Engineer: The target is a metal-binding protein from Leptospirillum, and the binder is a 77-residue minibinder.

Target sequence: MDDRPIESAVLELRFQIDRVPDQRRSPEQSFSVHLSVSAFEDPSLQGEPLRIEGTISRHGTEVNVFSRIDYALNVTCVRCLEEFCARGTVSEYAHFLHRKQGGASYPEHEQYGDSGLIDLVPWVREIVLTDLPEYPLCSEECAGLCSGCGENLQKGLCHCPRPG

Starting binder: SYYEKGIEVLNSPKLKELISKLSKKDKIELIRKTGQAYDRYWNHIKSRPYISKRAFEKIEGLVKEMIKKAEEKLKNQ

Co-folded model of the target and the binder:
Amino acid sequence: MDDRPIESAVLELRFQIDRVPDQRRSPEQSFSVHLSVSAFEDPSLQGEPLRIEGTISRHGTEVNVFSRIDYALNVTCVRCLEEFCARGTVSEYAHFLHRKQGGASYPEHEQYGDSGLIDLVPWVREIVLTDLPEYPLCSEECAGLCSGCGENLQKGLCHCPRPG
Amino acid sequence: SYYEKGIEVLNSPKLKELISKLSKKDKIELIRKTGQAYDRYWNHIKSRPYISKRAFEKIEGLVKEMIKKAEEKLKNQ
Repeated sequence: MDDRPIESAVLELRFQIDRVPDQRRSPEQSFSVHLSVSAFEDPSLQGEPLRIEGTISRHGTEVNVFSRIDYALNVTCVRCLEEFCARGTVSEYAHFLHRKQGGASYPEHEQYGDSGLIDLVPWVREIVLTDLPEYPLCSEECAGLCSGCGENLQKGLCHCPRPG
Repeated sequence: SYYEKGIEVLNSPKLKELISKLSKKDKIELIRKTGQAYDRYWNHIKSRPYISKRAFEKIEGLVKEMIKKAEEKLKNQ
């Protein structure tokens, strides 16, 4: 596995601080990528590639990032237990700090070290995972499972006298 | 850190106590509604020993809602 190529979208979400535009001198830098869900390194996460658009700039050692993320991830309906694709759009800002400034109370994936490498993938991962619905429903009118037989009431396979 | 606080919230003794008092039906309903998100947050925090304030707030909110739902169910027993 050590020779597996890094997805190009992952590389486009990595920045060296010395090359990030200083907001006092230059316009911010834009990025636009389609990132496969496998970049999150979590086999339980499946879905369509994420569309990630945003900007990056710096003021001294503080790096300012904006991202707008469109995602489409597989989740399980809490009423009928069928898998479906939950789609969403979320925008977020972050201030990445050098690790010596941020310290233990600041999120590590919003900090960068002496190498100057700023990696947005862990930050994007957390945004998406915390934006996913906590109580996904395949439809607002999902009838769920029959309490008597356990069949999905929307499939018409329930034979109980009083379904529900 | 938010990681340590998140772990403490996910391991809430109050939530565990309330769940232990629920009927079998009410336990199953609570798990059906909230278990997916609870497991997602556990998996996130276990694989990454650091989380943001945003992630902590989501975790805290979920566990508070689970406690509220469990208390409501017990009140009606």

What is the site like?

Analyst: It centres on a target helix and the following loop, from Arg125 to Pro136, where acidic and hydrophobic side chains mix with accessible backbone. The target's Thr76, Val78 and Leu81 form one flank, and Glu108 and His109 another. All structures and outcomes here are computed and would need confirming by experiment.

Engineer: With the starting design as the baseline, take Leu62Gly. The binder's Leu62, in helix 4, rests against the target's Glu134 and Tyr135.

Analyst: That candidate scores far below the baseline, with no reliable placement on the target. Glycine removes the contacting side chain and may also loosen the helix.

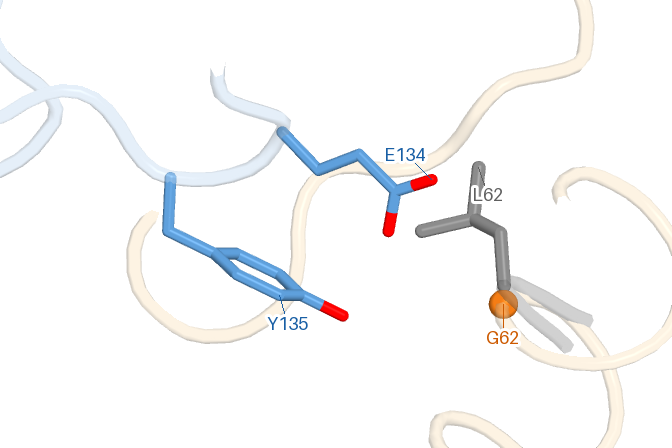
Leu62Gly overlaid on the baseline pose near Glu134 and Tyr135, with the old side chain gray, the new residue orange and target residues blue. Only one of the repeated predictions is pictured each time, with dashes for its possible hydrogen bonds; the text counts only contacts that most of the models share.

Engineer: What about Gln36Glu with Tyr41Asp, in binder helix 3? Gln36 hydrogen-bonds to the backbone of target Thr76, and Tyr41 to target Glu134.

Analyst: The pair scores far below the baseline, and its position is uncertain. Aspartate may be repelled by Glu134, while glutamate cannot donate a hydrogen bond as glutamine does. Either could contribute.

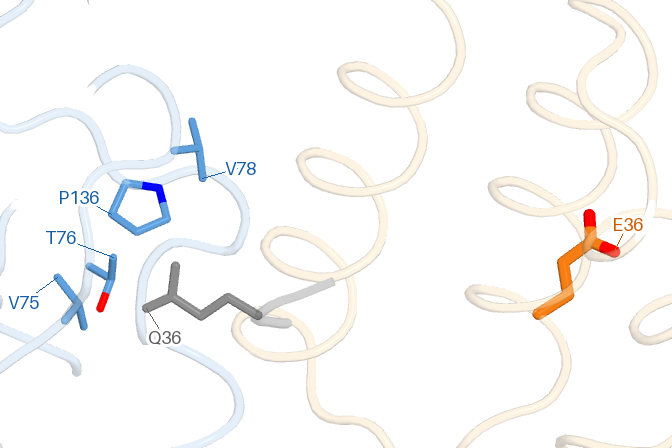
Gln36Glu overlaid on the baseline pose, with target Val75, Thr76, Val78 and Pro136.

Engineer: And Ser1Leu with Arg40Phe? The binder's Ser1 grazes target Ala104. Its Arg40, in helix 3, hydrogen-bonds to the target backbone at Leu129, Leu132 and Pro133.

Analyst: This scores far below the baseline, and no dependable complex emerges. Phenylalanine cannot supply those hydrogen bonds, which makes it the likelier cause, though the mutations come together.

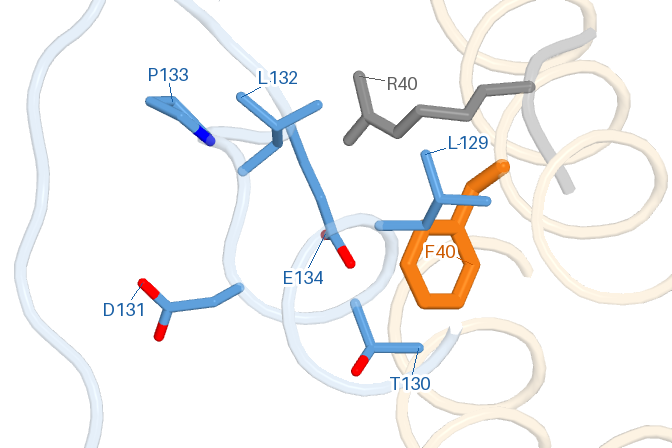
Arg40Phe overlaid on the baseline pose, beside target Leu129 through Glu134.

Engineer: How does Arg40Leu fare alone, replacing that same backbone-binding arginine?

Analyst: It too scores far below the baseline, without a settled placement. Here the loss belongs to position 40. The target's backbone carbonyls probably need a long hydrogen-bond donor, which neither leucine nor phenylalanine provides.

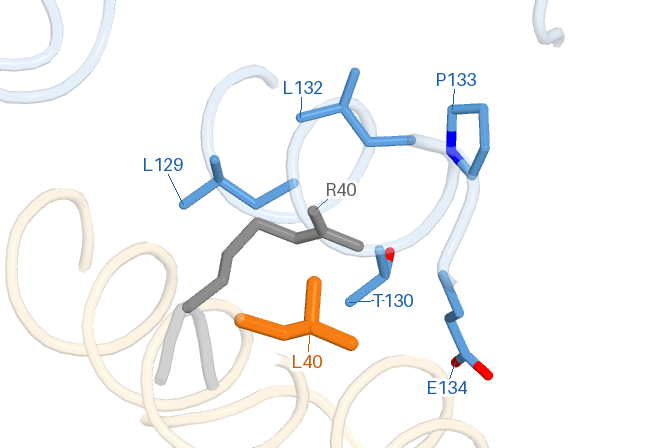
Arg40Leu overlaid on the baseline pose, near target Leu129, Leu132 and Pro133.

Engineer: Lys33Glu reverses a charge in binder helix 3, where the lysine only brushes target Val78, Glu134 and Tyr135.

Analyst: It scores above the baseline and is carried forward. The glutamate brushes the same residues, so contacts don't explain the gain. One possibility is better charge balance within a binder helix rich in lysine and arginine.

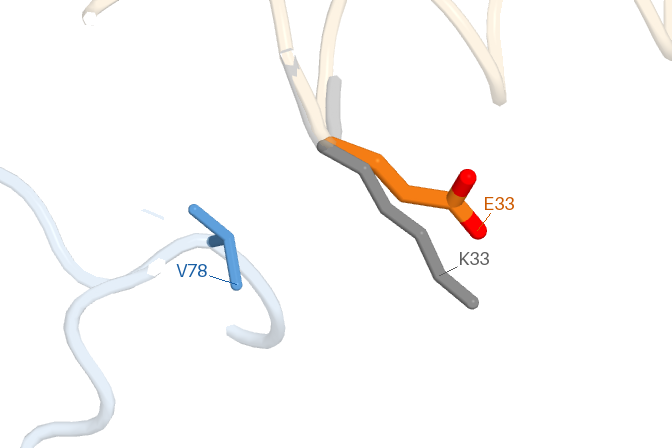
Lys33Glu beside target Val78.

Engineer: On that new baseline, consider Gln36Thr with Tyr50Asp. Binder Gln36 bonds to the target's Thr76 backbone, and Tyr50, in a binder loop, lies against target Glu108 and His109.

Analyst: Together they score far below the baseline, leaving the binding geometry unresolved. Threonine may be too short to reach the backbone, and aspartate may be repelled by Glu108.

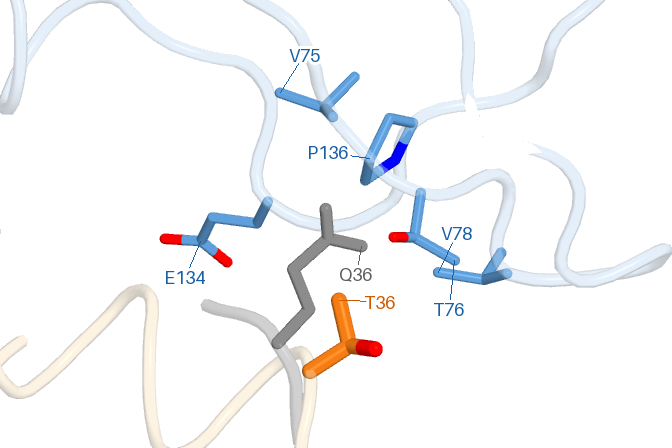
Gln36Thr with target Thr76, Val78, Glu134 and Pro136.

Engineer: What of Arg32Trp with Thr34Met, in helix 3? Binder Arg32 contacts target Val78 and Leu81 and hydrogen-bonds to the Val78 backbone. Binder Thr34 just grazes target Tyr135.

Analyst: The candidate scores below the baseline. Tryptophan only skims Val78, methionine finds no lasting partner, and binder Leu62 loses its contact with Tyr135. A rigid ring may fit this flank less well than a flexible arginine, though its effect isn't isolated.

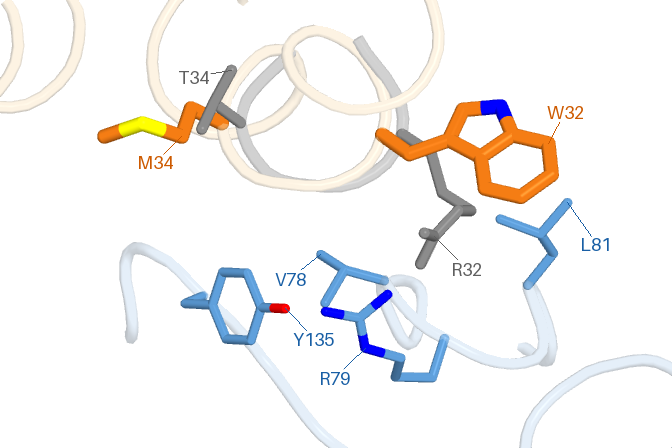
Arg32Trp and Thr34Met with target Val78, Arg79, Leu81 and Tyr135.

Engineer: Next is Ala37Gly with Tyr50Asn. Ala37, in binder helix 3, sits against target Glu134, and Tyr50 against target Glu108 and His109.

Analyst: That scores below the baseline. Glycine hardly reaches Glu134, while Asn50 keeps the Glu108 contact and bonds to His109 through its own backbone. Binder Gln36 gains contact with target Pro136, but binder Arg32 loses its bond to Val78. Reduced packing or a more flexible helix could be responsible.

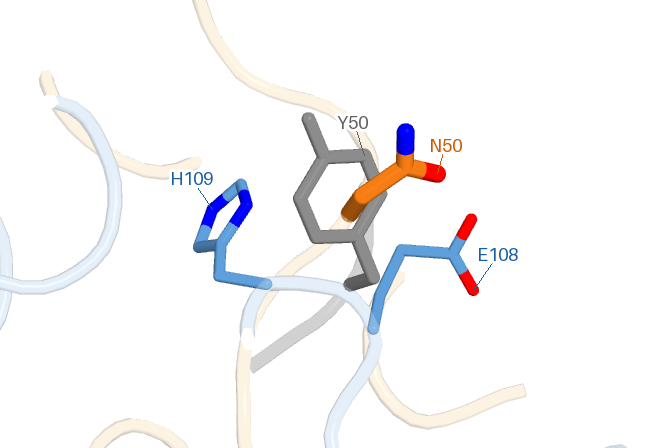
Tyr50Asn with target Glu108 and His109.

Engineer: What does Gln36Glu do alone, at the glutamine that bonds to target Thr76?

Analyst: It scores far below the baseline, with no trustworthy placement, so this mutation is harmful even without Tyr41Asp. Glutamate has nearly glutamine's shape, suggesting that the site needs the amide's hydrogen-bond donor, its neutrality, or both.

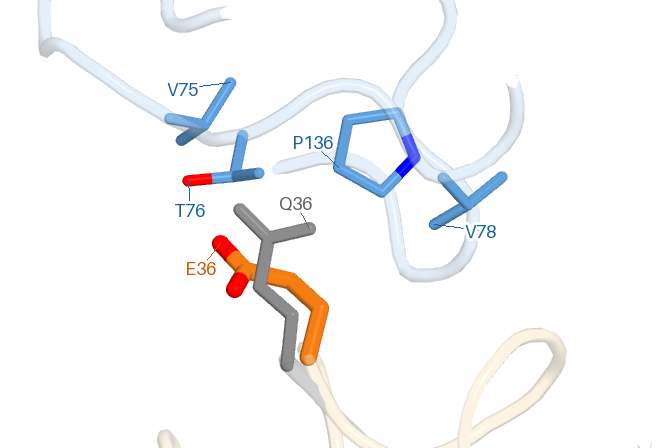
Gln36Glu with target Val75, Thr76, Val78 and Pro136.

Engineer: How about Ser52Lys with Arg54Ile? Ser52, in the binder loop, hydrogen-bonds to target Glu126 through both side chain and backbone. Arg54, in helix 4, forms a salt bridge with target Glu92 and a hydrogen bond with Thr130.

Analyst: This combination scores far below the baseline and cannot be placed with confidence. Isoleucine cannot make arginine's polar contacts, and lysine may be too large for the serine's spot despite its complementary charge.

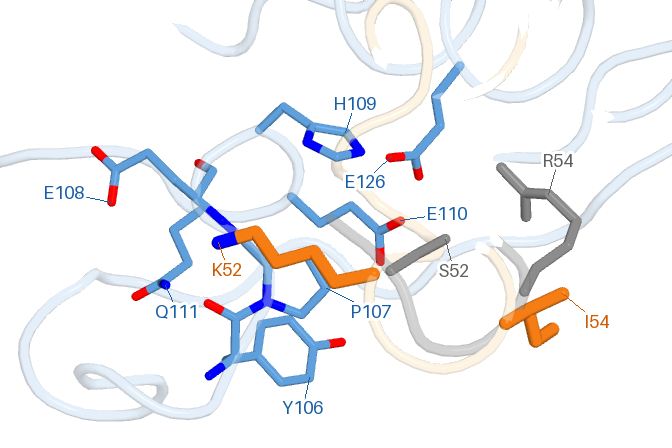
Ser52Lys and Arg54Ile overlaid on the baseline pose, with target Tyr106 through Gln111 and Glu126.

Engineer: Take Ser47Thr with Ala55Met. Ser47, in binder helix 3, lightly touches target Arg125, and Ala55, in helix 4, rests on target Glu126.

Analyst: The pair scores far above the baseline, and both are carried forward. Thr47 still only grazes Arg125, whereas Met55 spans target Glu126 and Thr130. Binder His44 now leans on Arg125, and binder Lys58 gains a bond to the Thr130 backbone and a salt bridge with Glu134. Binder Arg40 gives up its backbone bonds to Leu129 and Leu132 but keeps Pro133. Methionine plausibly fills spare room against the target helix, although neither mutation is tested alone.

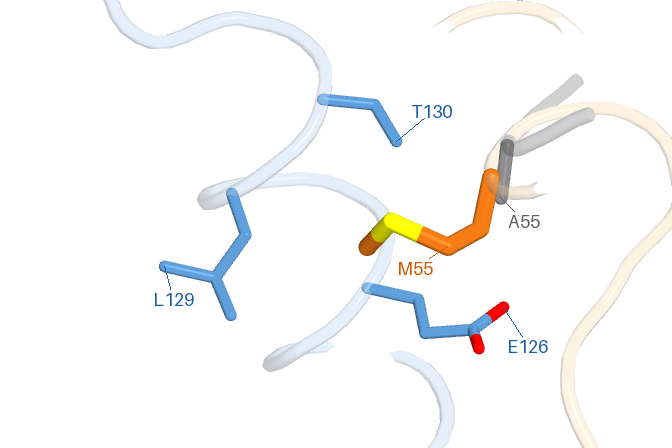
Ala55Met with target Glu126, Leu129 and Thr130.

Engineer: From there, what about Arg32Asn with Met55Leu? Binder Arg32 lies across target Val78 and Leu81, and Met55 across Glu126 and Thr130.

Analyst: It scores far below the new baseline. Asparagine keeps only Leu81, while leucine retains methionine's partners. Binder Tyr50 gains contact with target His109, but binder Arg54 loses its hydrogen bond to Thr130. Shorter reach at 32 or awkward branching at 55 could explain the drop.

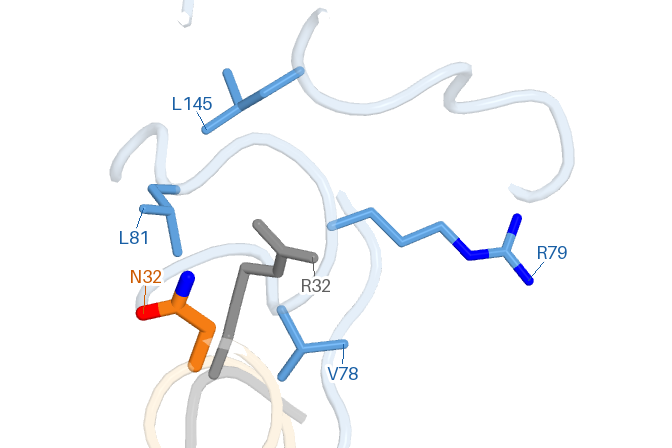
Arg32Asn with target Val78, Arg79, Leu81 and Leu145.

Engineer: And Arg48Lys? This binder loop arginine sits near another positive charge, the target's Arg125.

Analyst: It scores about level with the baseline, which stays unchanged. Lysine forms a salt bridge with target Glu41 and touches Arg125, but the like charges remain close, and binder Arg32 loses contact with Val78. The gains and losses may cancel.

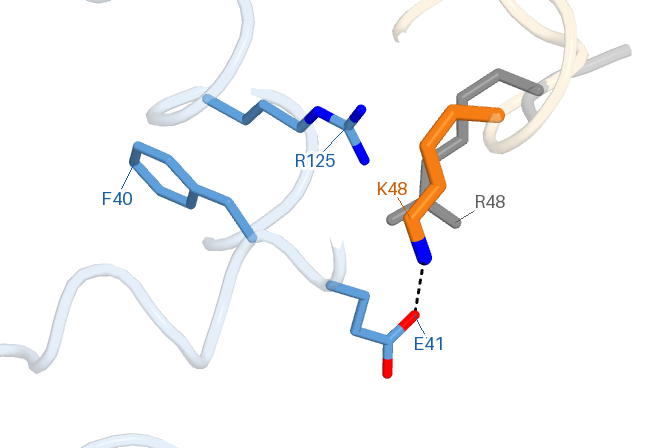
Arg48Lys with target Phe40, Glu41 and Arg125.

Engineer: Consider Arg32Tyr with Glu33Ala. Binder Arg32 contacts target Val78 and Leu81, while Glu33 skims Val78, Glu134 and Tyr135.

Analyst: That candidate scores far below the baseline. Tyrosine keeps only Leu81, alanine settles against Val78 and Tyr135, and binder Glu29 gains a salt bridge with target Arg79. However, binder Ala37 and Tyr41 lose their packing against Glu134, and binder His44 its bond to Glu126. The helix may shift toward the flank at the centre's expense.

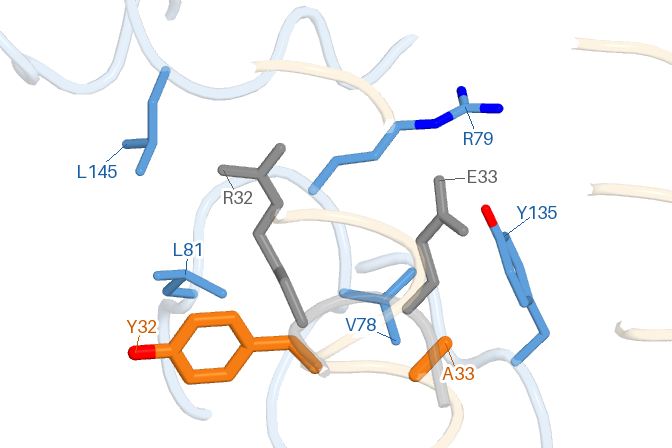
Arg32Tyr and Glu33Ala with target Val78, Arg79, Leu81 and Tyr135.

Engineer: What about His44Tyr with Met55Leu? His44, in binder helix 3, hydrogen-bonds to target Arg125 and Glu126 and touches Leu129. Met55 covers target Glu126 and Thr130.

Analyst: They score far below the baseline. Tyrosine bonds to target His109 and Glu126 but no longer to Arg125, and Leu55 and binder Tyr41 both gain contact with Leu129. Binder Arg32 loses Val78, and Arg54 loses its bond to Thr130. That bond disappears in both Met55Leu candidates, which casts suspicion on leucine without isolating it.

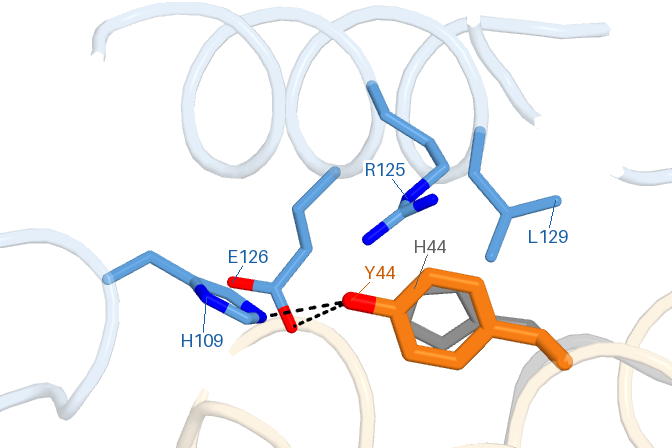
His44Tyr with target His109, Arg125, Glu126 and Leu129.

Engineer: Which design comes out best overall?

Analyst: The one carrying Lys33Glu, Ser47Thr and Ala55Met. It scores far above the start, and its interface is predicted with confidence.

Final binder: SYYEKGIEVLNSPKLKELISKLSKKDKIELIRETGQAYDRYWNHIKTRPYISKRMFEKIEGLVKEMIKKAEEKLKNQ

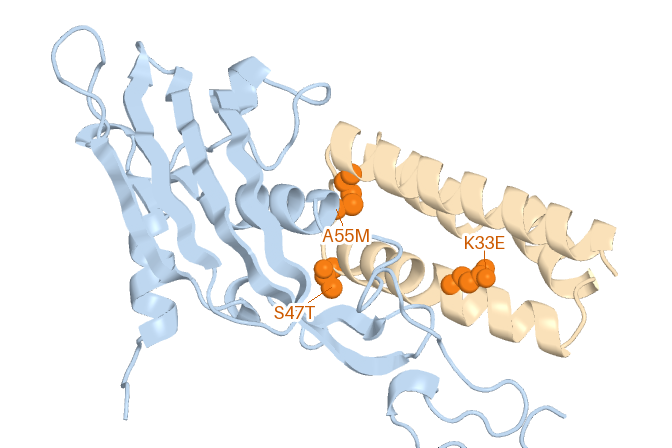
The final complex, with the target pale blue, the binder pale orange, and the Lys33Glu, Ser47Thr and Ala55Met side chains as orange spheres.

Engineer: So what does this target want from a binder?

Analyst: The predictions favor hydrogen-bond donors that reach the target's backbone, namely glutamine at binder position 36 and arginine at 40. They also favor leucine over glycine at 62, against target Tyr135, and glutamate over lysine at 33. Single mutations support each of these.

Paired mutations give less direct support to flexible methionine at 55, alongside threonine at 47, and to keeping the binder's Arg32, Ala37, Tyr41 and Tyr50. The same goes for its polar His44 and Ser52 at target Glu126, and its Arg54 at target Glu92 and Thr130.

For predicted binding, avoid an acid at 36, hydrophobic replacements at 40, glycine at helical contacts, and probably rings at 32. New contacts at the edge don't appear to make up for lost ones at the centre.